# Minibinder design against a Moritella viscosa RTX-related protein

The target was a Moritella viscosa sequence annotated as "RTX toxins and related Ca2+-binding proteins".

Target sequence: MKLNKQKTALALLAVTTLWGCAPTEEEKKQKEEEEKNRPSISLQSVGTITEPVNGATSFPTTVSLSKTAAAKVTVQYAITPLTASGGSDFEVKTGLIEIPAGTLNADIDVTVYGDNVDENDEKFIISLSSPTNANMGNASQVITIMA

Starting binder: QQRRLSARERRALRNLERMRRLAETSPRAAREGMAEIIEEYARRGEPGPEILARYREDLAIVERLERQ

The two are predicted to dock like this:
Amino acid sequence: MKLNKQKTALALLAVTTLWGCAPTEEEKKQKEEEEKNRPSISLQSVGTITEPVNGATSFPTTVSLSKTAAAKVTVQYAITPLTASGGSDFEVKTGLIEIPAGTLNADIDVTVYGDNVDENDEKFIISLSSPTNANMGNASQVITIMA
Amino acid sequence: QQRRLSARERRALRNLERMRRLAETSPRAAREGMAEIIEEYARRGEPGPEILARYREDLAIVERLERQ
Repeated sequence: MKLNKQKTALALLAVTTLWGCAPTEEEKKQKEEEEKNRPSISLQSVGTITEPVNGATSFPTTVSLSKTAAAKVTVQYAITPLTASGGSDFEVKTGLIEIPAGTLNADIDVTVYGDNVDENDEKFIISLSSPTNANMGNASQVITIMA
Repeated sequence: QQRRLSARERRALRNLERMRRLAETSPRAAREGMAEIIEEYARRGEPGPEILARYREDLAIVERLERQ
């Protein structure tokens, strides 16, 4: 039944490592405490904006931490059409936001275009994903462009 | 013979594809977005029921992914 010592040790190590890597009750409690102590990252609510008469209007959408972090926080963002037309109603974009250690906020610049032709209010969504050194809080918001 | 899609139909399908891509990283945001689109298209009556059905099918898939 026994393989050579090296092959048996590798198989036992892989099995033992998988079982030994399962978190203990103490490790579960430590992980829960670390997550409890992490800041949460959220989008600040905007809700609605008014379409400019013509041209473009840019405004900041603030990403905020619940408290400062000891390490830099990063988060991916996306500005994505729902019923609005990307490129004609607003700027579609994605990017990375960095919040330096010891600070609370960073802004995503949002650009909306005006032509006042469409009678319907149009919508897009801003979303956050893949935070580092922060727990996800309020991760998305639908924004309405009022005609 | 293939029917040409209207501008509204083409936009709706592009936005559905964007929601599918968004769901890969942000399934909750994709679910919220698809629900908003479905409600608005149903209210407007445009685009028609075939595109609305595609949105509803994809929404069910995204809801499954969100639970994972």

All structures and binding outcomes described here were predicted by computation, not measured.

## The helices around target L82 and T83

The first candidate combined L22Q, T25S and I37L. Binder I37, on helix 2, rested against target L82. On helix 1, L22 grazed target T80, I125 and S127, and T25 grazed target S129. The mutant was predicted to bind far less avidly than the starting design, which remained the current lead. No reliable pose emerged, so the loss could not be traced to a particular contact.

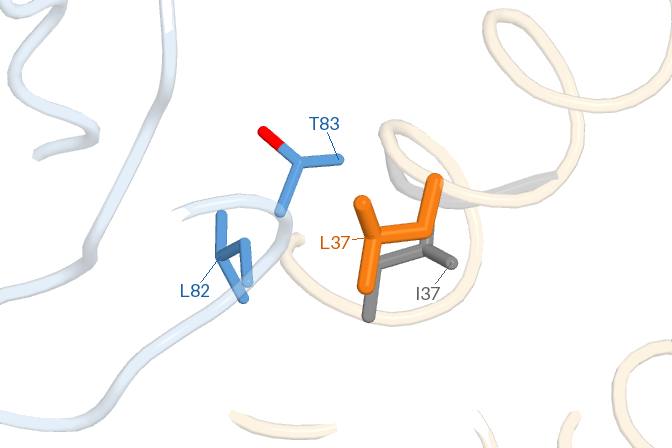
I37L beside target L82 and T83, overlaid on the earlier pose, with the old side chain gray, the new one orange and target residues blue. These views use one predicted model apiece and draw its polar contacts as dashes; the text goes by what most predictions agree on, which may be fewer bonds.

Next came E40D and R43K on helix 2, where E40 lay against target T83 and R43 had no lasting contact. The pair was modelled as affinity-reducing. The shorter D40 hardly reached T83, and binder R44 lost its salt bridge to target E122. Binder R11 and M19 also lost their packing on target S85 and T80, suggesting a disturbance across both helices.

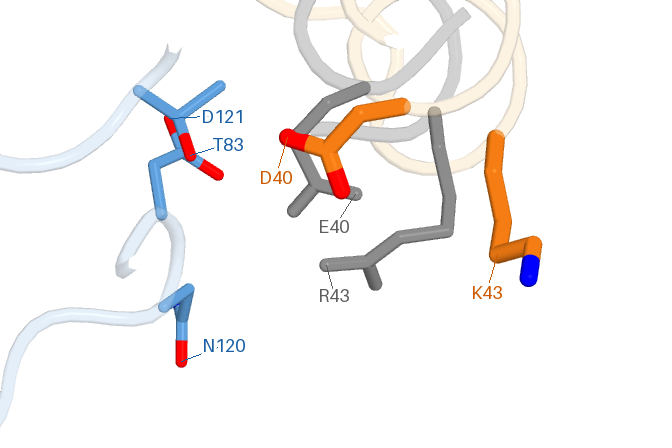
E40D and R43K near target T83, N120 and D121.

## The acidic face of helix 2

E36Y, E40K and Y41S were tried together. E36 had touched target L82 and V142 and formed a salt bridge with target K123, while E40 met target T83 and Y41 brushed L82 and T83. In predicted binding, this was a large step backward. The binder could not be placed with confidence, perhaps because it had lost acids and gained a lysine near the positive K123.

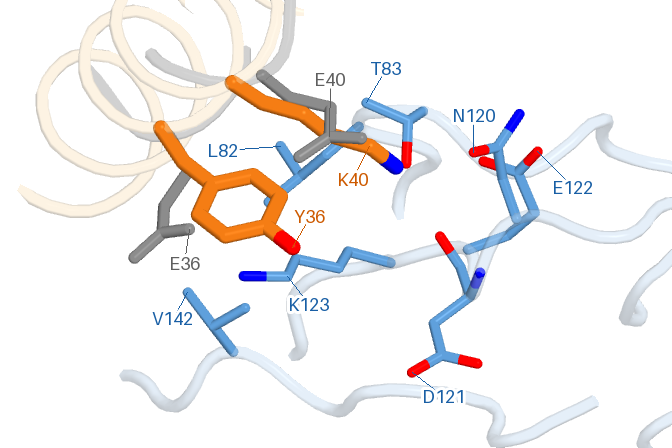
E36Y and E40K overlaid on the earlier pose, with target residues including L82, T83, K123 and V142.

E32K and E40N replaced the binder's hydrogen-bond partner for target S140 and its contact with target T83. This mutant was expected to bind far more weakly than the current lead. It found no dependable pose, and reduced negative charge on helix 2 was again a possible cause.

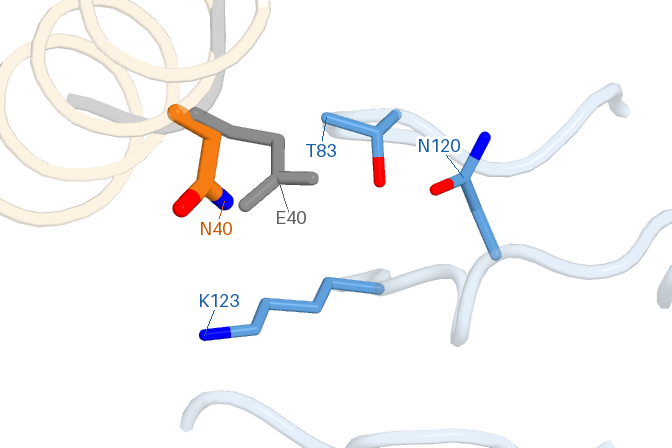
E40N overlaid on the earlier pose near target T83, N120 and K123.

E36K alone reversed the charge of the residue paired with target K123. It was computed to reduce affinity sharply. No convincing complex formed, plausibly because an attraction had become a repulsion between lysines.

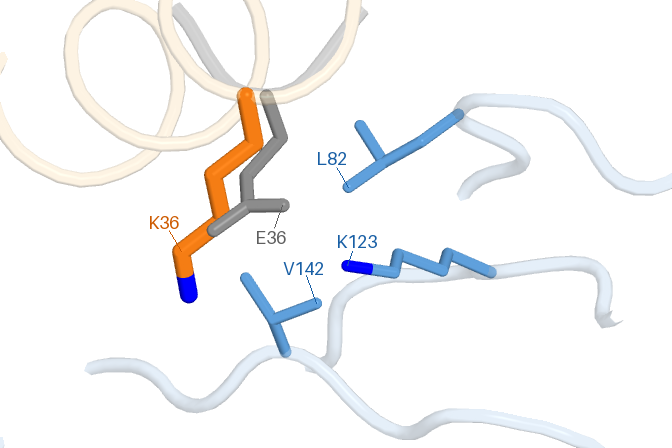
E36K overlaid on the earlier pose beside target L82, K123 and V142.

## Hydrogen bonds and the interface rim

N15Q came with E32A. Binder N15 had sat against target P81 and hydrogen-bonded to the backbone of target L82, while E32 bonded to target S140. Predicted binding fell far behind the current lead, and the pose was uncertain. Backbone hydrogen bonds demand precise geometry, so glutamine may have been too long, although its effect was not separated from that of E32A.

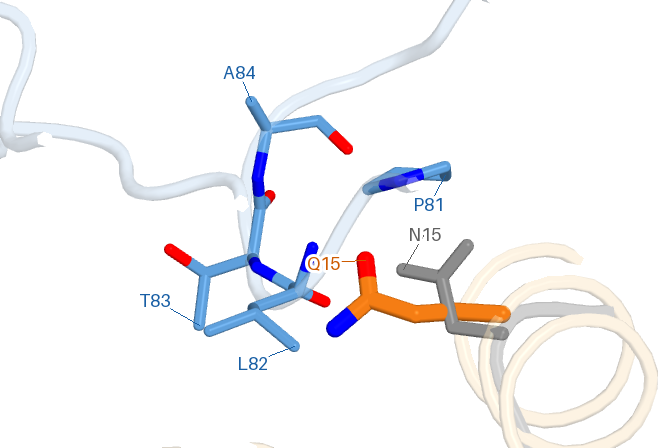
N15Q overlaid on the earlier pose along target P81 to A84.

T25D and Y41W altered light contacts, those of T25 with target S129 and of Y41 with target L82 and T83. The mutant was predicted to bind much less avidly. With no trustworthy pose, neither the new charge nor the bulkier ring could be singled out.

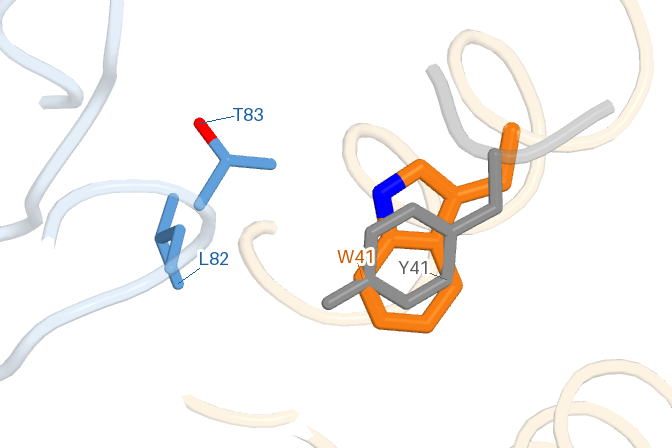
Y41W overlaid on the earlier pose near target L82 and T83.

R21A removed a helix 1 arginine that had no persistent target contact. It was modelled as affinity-enhancing and became the current lead. A21 made no lasting contact either, but binder N15 gained a hydrogen bond to the backbone of target A84. Alanine favors helices and may have steadied this one, so the benefit was probably indirect.

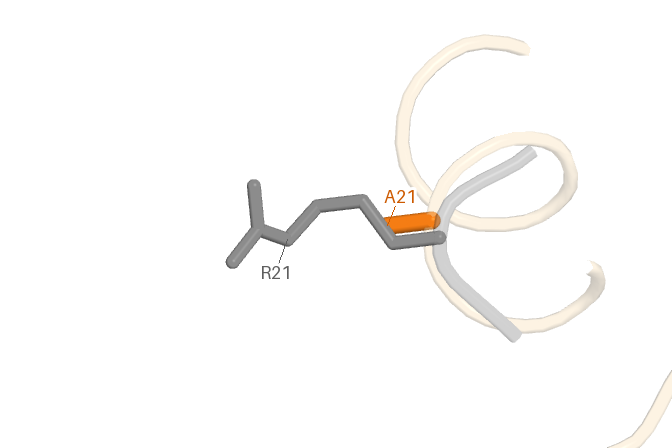
R21A, with no target residue close enough to be drawn.

## Contacts along target T80 to S85

R18L and E36V followed. R18 had leaned on target P81, and E36 on target L82, V142 and its salt-bridge partner K123. In predicted binding the pair was an improvement, and both joined R21A in the current lead. L18 kept the P81 contact, V36 packed against L82 and K123, and binder E40 now reached K123 too. The salt bridge was evidently dispensable here, perhaps because valine suited the nonpolar surface of L82 and the lysine's hydrocarbon stem.

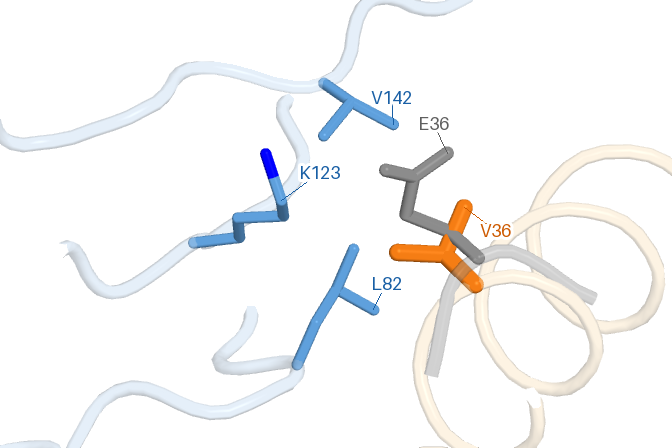
E36V beside target L82, K123 and V142.

The next candidate carried R11K, L22R and A29P. R11 had hydrogen-bonded to target S85, L22 had skimmed target A78, T80, I125 and S127, and A29 had skimmed target I125, S127 and S140. The mutant was expected to bind far less avidly. It adopted a different pose, with K11 bonding to target E122 and the T83 backbone, R22 reaching target V92 and T94, and P29 meeting target Q76 and T94. A proline in helix 2 or a long charged residue at 22 may have disfavored the earlier arrangement.

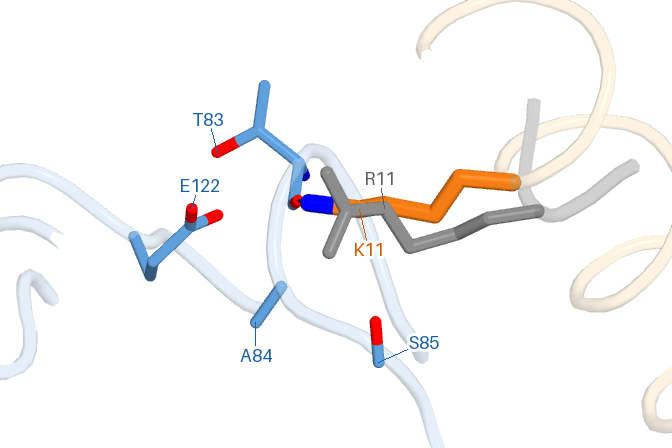
R11K with target T83, A84, S85 and E122.

L18F, L22F and A29Q enlarged the residue on target P81 and two that lightly touched the target's strands. The computed effect was a large reduction in affinity. The binder shifted, bringing F18 onto target G86 and V92, F22 onto target A78, T80 and T94, and Q29 onto target S129. Binder N15 lost its bond to target L82, M19 its packing there, and E32 its bond to target S140. The added bulk probably displaced the binder from these anchors.

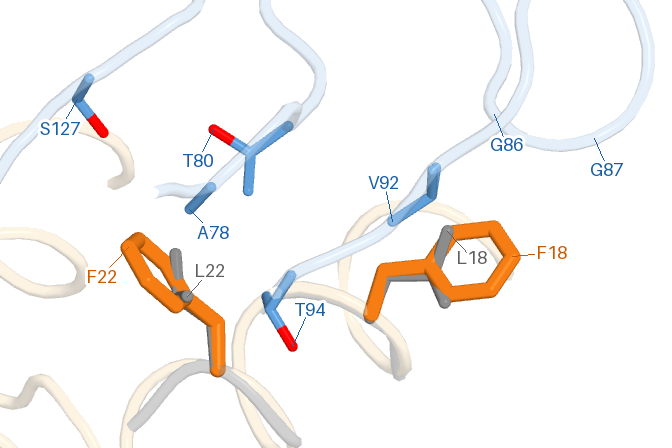
L22F and L18F near target A78, T80, G86, V92 and T94, with the old binder overlaid on the new pose.

R11T, M19T and L22V shortened side chains along helix 1. R11 had bonded to target S85, M19 had covered target T80 and L82, and L22 had grazed the strands. Predicted binding took a step backward. T11 still touched S85 and V22 met target T80 and T94, but T19 only brushed target T80 and P81. Binder L18 and E40 also slipped off their partners. New hydrogen bonds to target G86 and S129 apparently could not offset the lost packing.

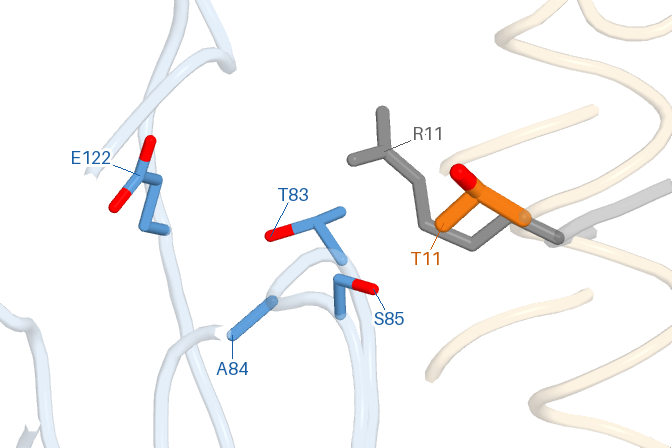
R11T with target T83, A84, S85 and E122.

N15D and L22M changed the asparagine bonded to the backbone of target L82 and A84, along with the loosely placed leucine. The mutant was predicted to bind less avidly. M22 settled on target T80, but D15 lost those hydrogen bonds, and binder L18 and M19 left target P81 and T80. An aspartate side chain cannot donate hydrogen bonds as an amide can, which likely contributed.

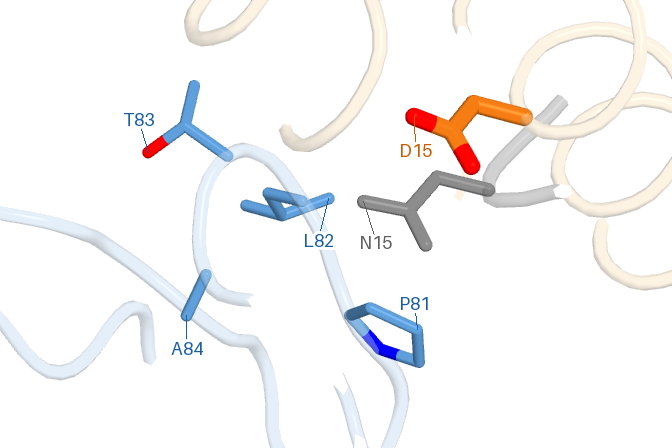
N15D along target P81 to A84.

## The ends of helix 2 and the target's strands

Y41H and E46D replaced a tyrosine at the edge of target L82 and T83 and a loop residue without a stable contact. The variant was modelled as affinity-reducing. Neither new residue engaged the target, and the contacts offered little explanation.

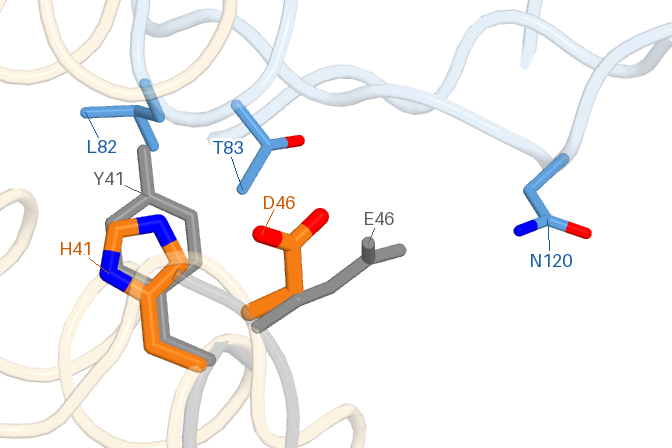
Y41H and E46D with target L82, T83 and N120.

Q2S, E32L and I38V came next. Of the old residues, only E32 held the target, through S140. In predicted binding this was a major setback. The pose shifted, L32 merely grazed target S129, and binder N15 and M19 lost their holds on target L82. Removing the S140 bond or altering the binder's own packing at 38 might have allowed the slide.

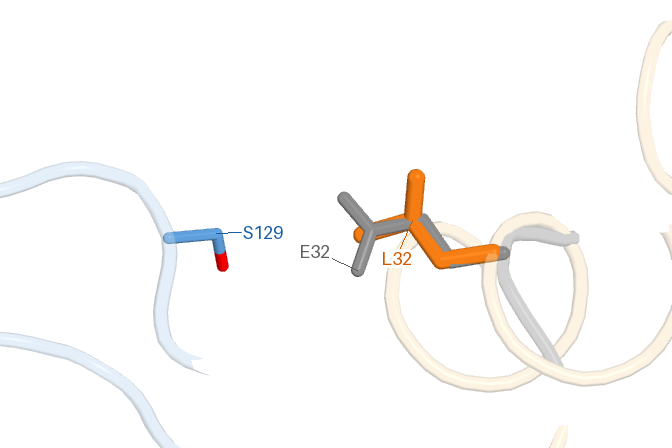
E32L near target S129, with the old binder overlaid on the new pose.

T25I, E32I and E46Q changed the light contact with target S129, the bond to target S140 and the uninvolved loop residue. The mutant was expected to bind about as well as the current lead and was not kept. I25 still only brushed S129, while I32 lay loosely by target I125, S140 and V142. The S140 hydrogen bond therefore seemed nonessential.

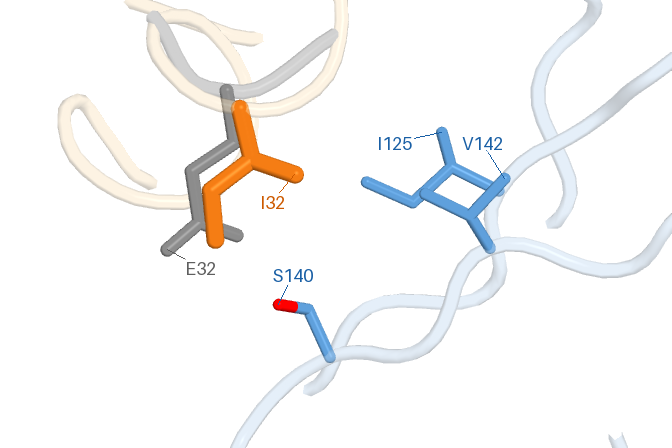
E32I beside target I125, S140 and V142.

L18H, T25F and E32L replaced residues touching target P81, S129 and S140, respectively. The variant was predicted to enhance affinity and became the current lead. F25 spread across target Q76, Y77, A78, S127, L128 and S129, and its backbone hydrogen-bonded to S129. H18 stayed on P81, L32 met target V142, and binder L22 closed onto target T80. An aromatic ring covering the strands was a plausible source of the gain, though no candidate isolated it. E32L had also appeared in a much poorer candidate, so the accompanying mutations seemed to matter.

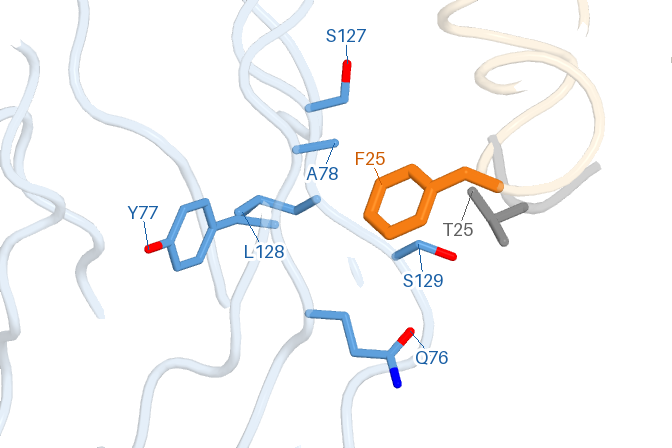
T25F with target Q76 to A78 and S127 to S129.

## The whole interface

The best design carried R18H, R21A, T25F, E32L and E36V. It had a confidently modelled interface and was predicted to bind far better than the start.

Final binder: QQRRLSARERRALRNLEHMRALAEFSPRAARLGMAVIIEEYARRGEPGPEILARYREDLAIVERLERQ

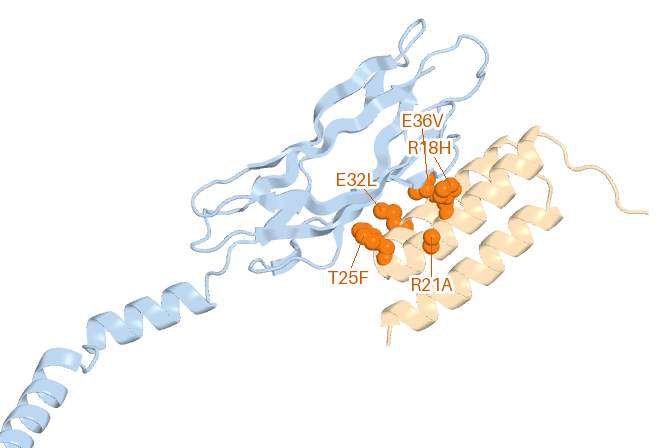
The final complex, with the target pale blue, the binder pale orange and side chains changed from the start as orange spheres.

The predictions favored a binder centered on target T80 to S85. Binder N15 supplied a short amide for the target backbone, while nonpolar M19, V36 and I37 surrounded target L82. Position 18 accepted arginine, leucine or histidine against target P81. Long charged residues held the neighboring polar patch, with binder R11 at target S85 and E122, E40 at target T83 and K123, and R44 at target N120 to E122. Over the strands, the favored combination was an aromatic at binder position 25 with leucines at 22 and 32, supported by alanine at 21.

The clearest thing to avoid was lysine at binder position 36. Candidates with several mutations also argued, less directly, against replacing N15 or Y41, shortening M19 or E40, adding positive charge at 32 or 40, and crowding positions 18, 22 and 29.